Researcher: What surface does the binder cover?

Modeller: A largely helical face of a PhoU domain-containing protein from Staphylococcus aureus, mixing hydrophobic and polar side chains. All structures and outcomes here are computed, with no measured affinities behind them.

Researcher: The target sequence is TRLKTMGKLAMLMLKDLDQAFKKKDTVLIRELIERDEDIDDLYSHIINATYLIDNDPFVAAQAHLAARHLERIGDHNINIAESVYFYLTGTHYEQ

The starting 75-residue minibinder is MSEEELYNKIIANLADMLGKTPEEAEKIAKRLGANSAEELPRKAIKFGMIMLEKGFPGSENIDEVIEELKKREAQ

Here is the predicted structure of the unmutated complex.
């Protein structure tokens, strides 16, 4: 399902971010922050599609809650990544 | 940014994610063995990964997440 796809993308990003922190690879950290911006757009599309497709209110509420949880964890990780990037480089990440 | 500022910023982030005070979040970090800005970022990332795998938001599962993280690190 789309929610499983979101979860898989989040896990892959977290694994890459863990390695980037281990190696203090600031280039990879920056790339991962940029990649998450694309994933955030995907979260919005999936949430909207879930509302349009699921006619069962219980299923729709569960899917929405799961998507909100994934978004929160993603935001947490990006905030950490930006903080570590600034610590290592002295440069605040800006797009 | 100093090492202490990084540590405290990540603690504040963890507190917000879990609905806890920074004091409570720091106790969680210490239980994870994360006592410095060098250790905390990776521990916080791994904590989030386990929360995602378990599908359980909120504070009632924190002990379970901590124990799972410790189990994985022993392997």
């Amino acid at each position: 399902t789309r929610l499983k796809t979101m979860g898989k993308l989040a896990m892959l990003m977290l694994k890459d971010l863990d390695q980037a922190f281990k190696k203090k690879d600031t280039v990879l950290i920056r790339e991962l922050i940029e990649r998450d911006e694309d994933i955030d757009d995907l979260y919005s599309h999936i949430i909207n599609a879930t509302y349009l497709i699921d006619n069962d209110p219980f299923v729709a509420a569960q899917a929405h809650l799961a998507a909100r949880h994934l978004e929160r964890i993603g935001d947490h990780n990006i905030n950490i990544a930006e903080s570590v990037y600034f610590y290592l480089t002295g440069t605040h990440y800006e797009q | 940014m100093s090492e202490e500022e990084l540590y405290n910023k990540i603690i504040a982030n963890l507190a917000d994610m879990l609905g806890k005070t920074p004091e409570e979040a720091e106790k969680i970090a210490k239980r994870l063995g994360a006592n410095s800005a060098e250790e905390l970022p990776r521990k916080a990332i791994k904590f989030g990964m386990i929360m995602l795998e378990k599908g359980f938001p909120g504070s009632e599962n924190i002990d379970e997440v901590i124990e799972e993280l410790k189990k994985r690190e022993a392997q």

The first trial changes binder I to R at position 10, P to S at 41 and A to M at 44. What happens?

Modeller: This is predicted to impair binding severely. Originally, I10 rests on target I80, A44 grazes it, and P41 meets target F21 and V84. Afterwards no reliable pose emerges, perhaps because charge and bulk disrupt this hydrophobic patch. The starting design remains our template, the best so far.

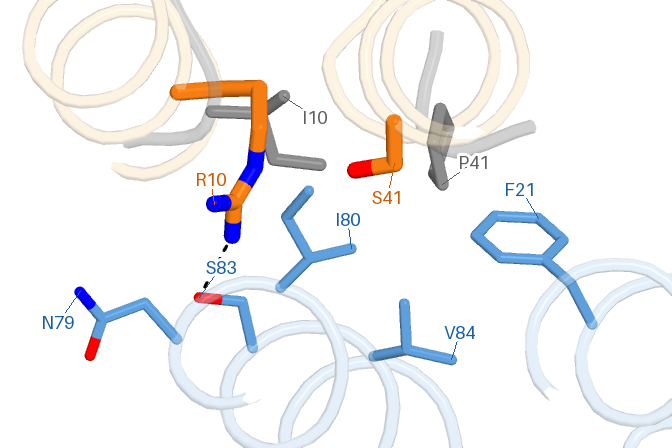
I to R at position 10 and P to S at 41 near target F21, I80 and V84, with old side chains gray, new ones orange and target residues blue. Each close-up shows one of several predicted models, with close polar atoms joined by dashes; the text counts only contacts that most of the models share.

Researcher: What about E to L at position 3 and L to Q at 52?

Modeller: Together they are predicted to diminish binding sharply. Position 3 still touches target Y87, but Q52 loses target M11, and binder E38 loses its salt bridge to target K24. Polar glutamine may suit its hydrophobic neighbours poorly.

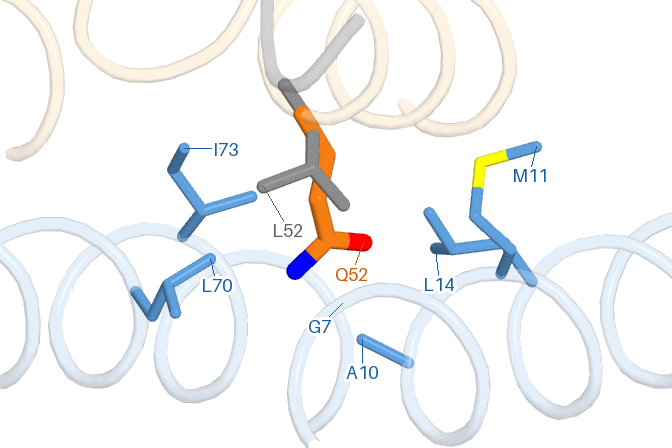
L to Q at position 52 near target M11, L70 and I73.

Researcher: Next, R to T at position 42, I to E at 45 and P to E at 57?

Modeller: Binding is predicted to be greatly impaired. Position 42 gives up its salt bridge to target D18, while 45 loses target L14, F21 and I80. Burying a carboxylate there is probably costly. Position 57 has no stable target contact either way.

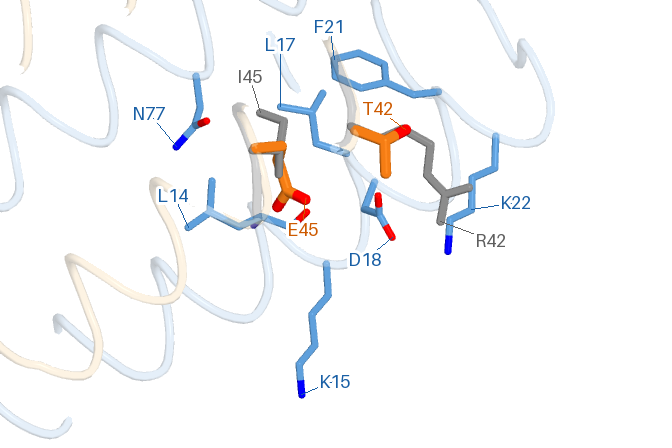
I to E at position 45 and R to T at 42 near target L14, D18 and F21.

Researcher: And I to V at position 10, P to A at 41 and A to V at 44?

Modeller: These are predicted to diminish binding drastically. All three sites originally face the patch around target F21, I80 and V84. The new residues are nonpolar too, but without a dependable pose, contacts cannot explain the loss.

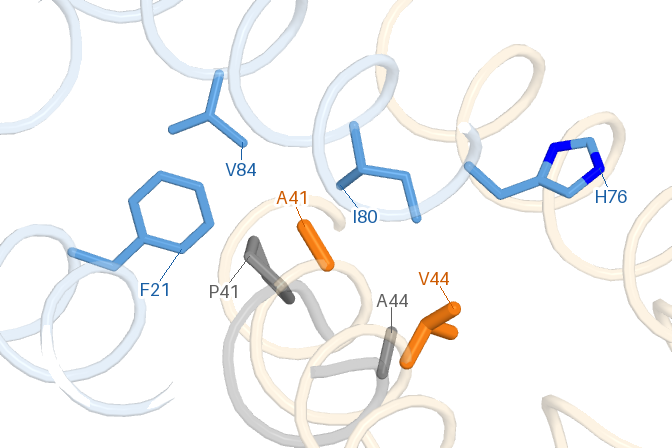
P to A at position 41 and A to V at 44 near target F21, I80 and V84.

Researcher: How do K to R at position 9 and N to E at 13 fare?

Modeller: The pair is predicted to boost binding and gives a new template. R9 settles against target S83, which lysine only brushed. E13 keeps the hydrogen bond to target H76 and adds one to N79, plausibly because its longer side chain reaches both. Either substitution could be responsible.

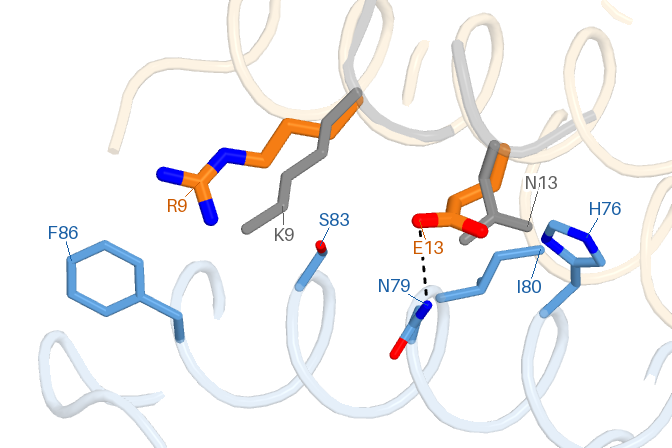
N to E at position 13 and K to R at 9 near target H76, N79 and S83.

Researcher: On that template, M to V at position 1, L to E at 6 and R to K at 42?

Modeller: They are predicted to impair binding heavily, leaving no trustworthy pose. M1 normally lies on target F86 and Y87, L6 on S83, V84 and Y87, and R42 pairs with target D18. Lysine preserves that charge, so I suspect the acid replacing L6.

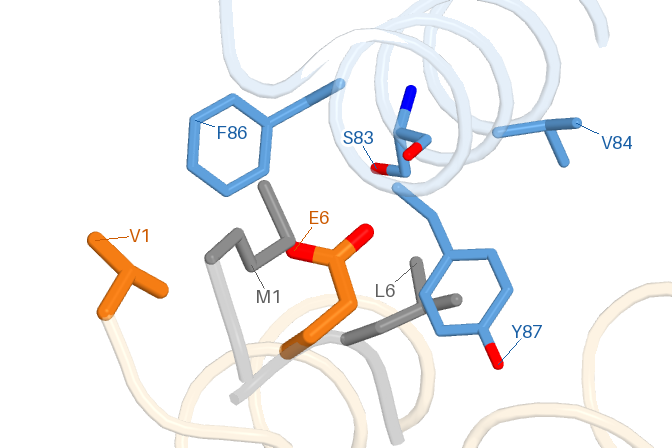
L to E at position 6 and M to V at 1 near target V84, F86 and Y87.

Researcher: What of M to F at position 17, I to V at 45 and L to Y at 52?

Modeller: Predicted binding is essentially unchanged, so the template stays. F17 adds packing on target R72, V45 retains target L14, L17 and F21, and Y52 shifts from target M11 toward H69. Gains and losses may cancel.

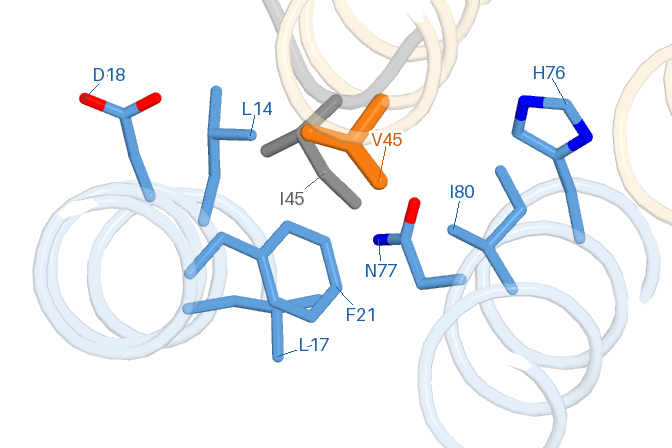
I to V at position 45 near target L14, L17 and F21.

Researcher: Then E to D at position 53 and F to I at 56?

Modeller: Neither a boost nor a loss is predicted. The shorter D53 scarcely reaches target M11, and position 56 trades packing on target H69 for a backbone hydrogen bond.

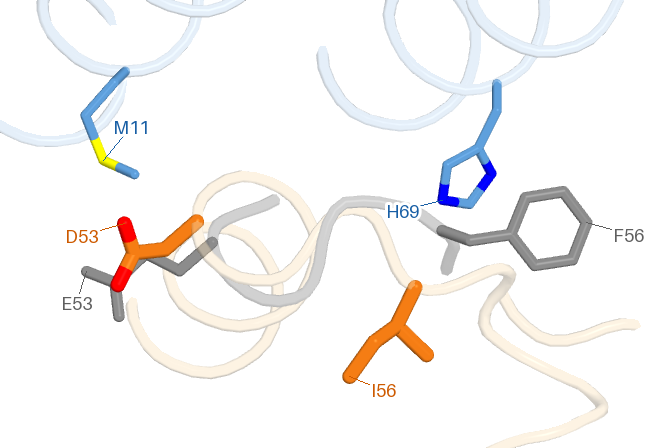
F to I at position 56 and E to D at 53 near target M11 and H69.

Researcher: Suppose we take A to T at position 44, L to I at 52 and V to I at 65?

Modeller: That is predicted to improve binding, and all three carry forward. T44 packs against target I80, which alanine only skimmed. I52 keeps target M11 and I73, exchanging A10 and L14 for L70. Position 65 has no lasting target contact. A snugger fit may explain the gain.

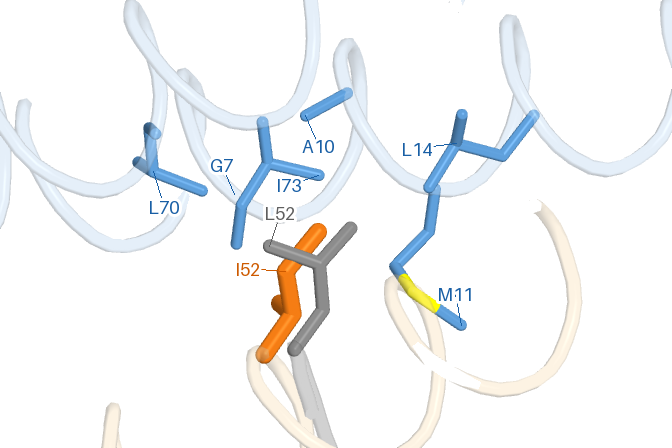
L to I at position 52 near target M11, L70 and I73.

Researcher: Now P to A at position 41, I to V at 45 and G to S at 48?

Modeller: The combination is predicted to boost binding and becomes the template. A41 keeps target F21 but releases V84, and V45 preserves isoleucine's contacts. Where glycine hardly met the target, S48 hydrogen-bonds to N77, a plausible but unisolated cause. A41 also appeared in the fourth trial, so context evidently matters.

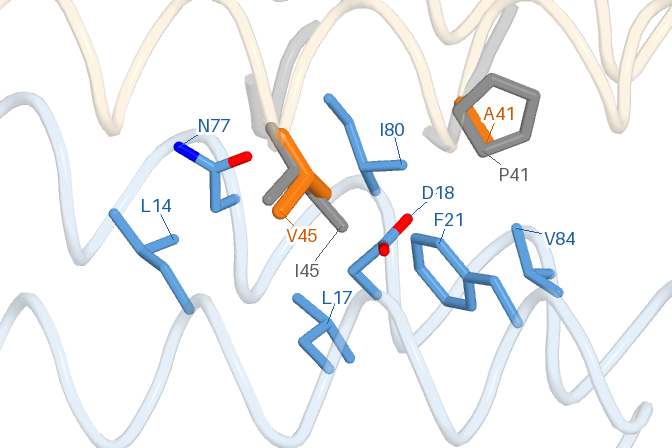
I to V at position 45 and P to A at 41 near target L14, F21 and V84.

Researcher: What follows from E to D at position 3, D to E at 16 and M to I at 17?

Modeller: Binding is predicted to hold steady. E16 forms a salt bridge with target R72 in place of a backbone hydrogen bond, but D3 nearly loses target Y87 and I17 loses target I73.

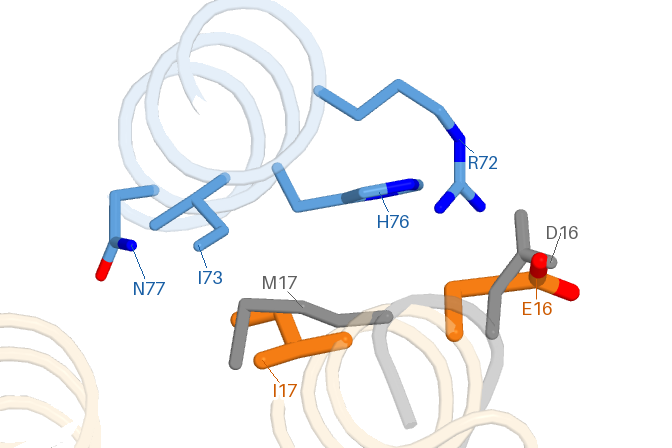
M to I at position 17 and D to E at 16 near target R72, I73 and H76.

Researcher: And L to D at position 6 with V to M at 45?

Modeller: These are predicted to diminish binding greatly. D6 loses target V84 and only grazes S83 and Y87, while binder M1 also leaves those two. M45 retains the hydrophobic contacts, so suspicion again falls on an acid at position 6.

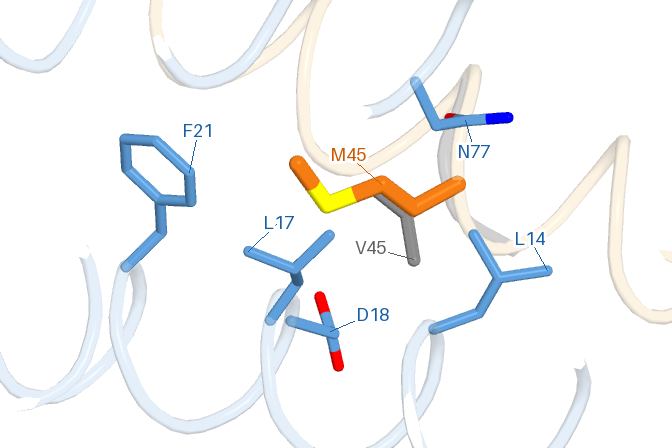
V to M at position 45 near target L14, L17 and F21.

Researcher: How about S to R at position 2, L to F at 6 and M to F at 17?

Modeller: Little change in binding is predicted. F6 preserves leucine's contacts, suggesting that hydrophobicity matters more than exact shape. F17 again reaches target R72, while position 2 still only brushes target Y87.

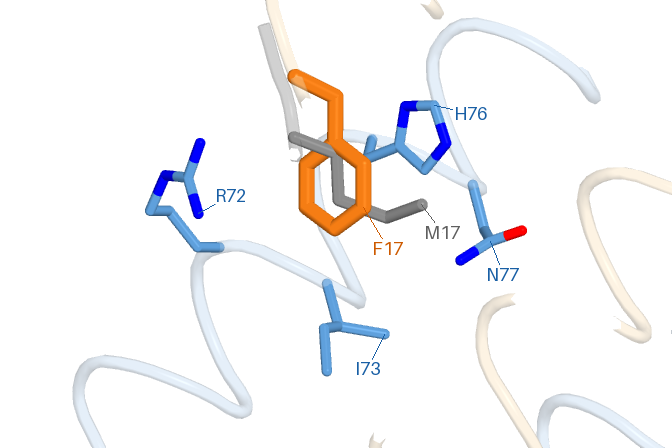
M to F at position 17 near target R72, I73 and H76.

Researcher: Consider E to D at position 13, M to Y at 49 and E to Q at 53.

Modeller: Predicted binding stays level. D13 still hydrogen-bonds to target H76 and N79, so glutamate's extra length appears unnecessary. Y49 keeps target M11 and L14 but loses K15, and Q53 stays on M11.

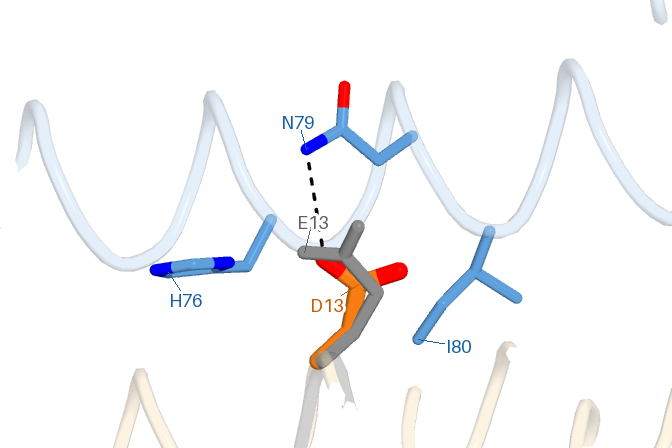
E to D at position 13 near target H76, N79 and I80.

Researcher: What about D to S at position 16, V to A at 45 and K to S at 46?

Modeller: They are predicted to leave binding much the same. S16 withdraws from target R72 and H76, A45 from L17 and F21, and S46 from D18. The contacts do not explain this tolerance.

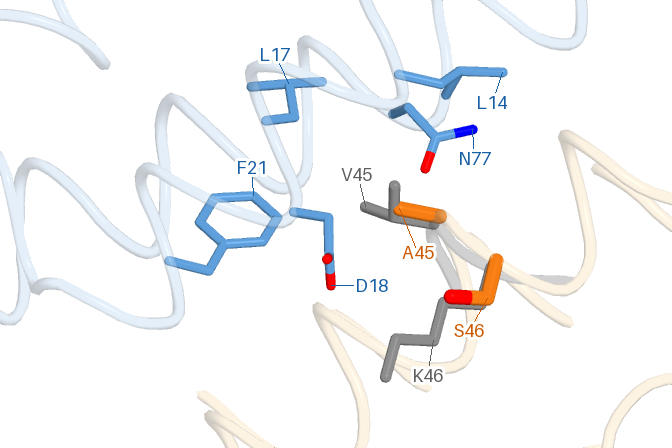
V to A at position 45 and K to S at 46 near target L14, D18 and F21.

Researcher: And M to Q at position 17 with K to N at 46?

Modeller: No appreciable shift in binding is predicted. Q17 keeps target H76 but loses I73, while N46 replaces packing on target D18 with a hydrogen bond. Both sites seem permissive.

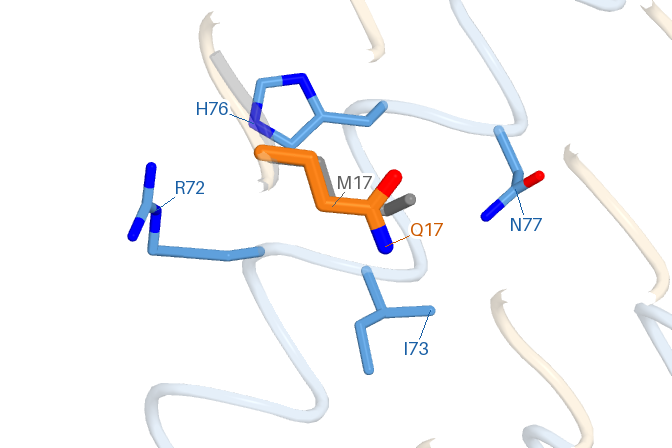
M to Q at position 17 near target I73 and H76.

Researcher: Which design is best overall?

Modeller: The tenth trial's, combining the substitutions from trials five, nine and ten. It is predicted to improve binding greatly over the start, with a confidently modelled interface.

Its sequence is MSEEELYNRIIAELADMLGKTPEEAEKIAKRLGANSAEELARKTVKFSMIMIEKGFPGSENIDEIIEELKKREAQ

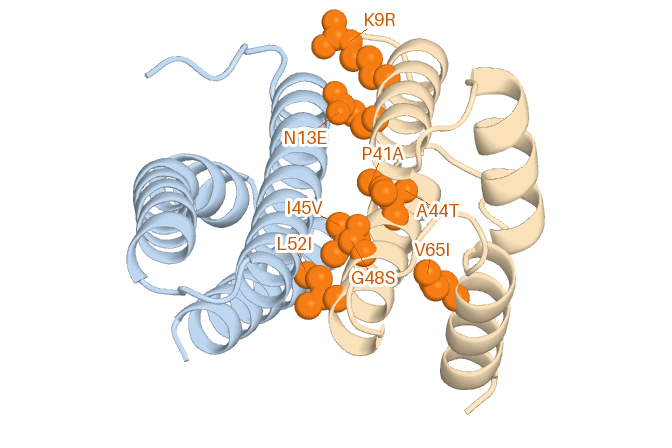
The final complex, with the target pale blue, the binder pale orange and side chains differing from the start as orange spheres.

Researcher: So what does this target want?

Modeller: The predictions favor hydrophobic binder residues: L or F at 6 against target V84 and Y87, I10 against I80, a nonpolar residue at 45 by L14 and F21, and I52 among M11, L70 and I73. Compact A41 and T44 fit alongside. Favored polar partners are an acid at binder 13 for target H76 and N79, S48 for N77, R9 for S83 and R42 for D18. Binder positions 16, 17, 46 and 53 tolerate variation. The predictions argue against charges at 6, 10 or 45 and glutamine at 52, though each appeared only alongside other substitutions.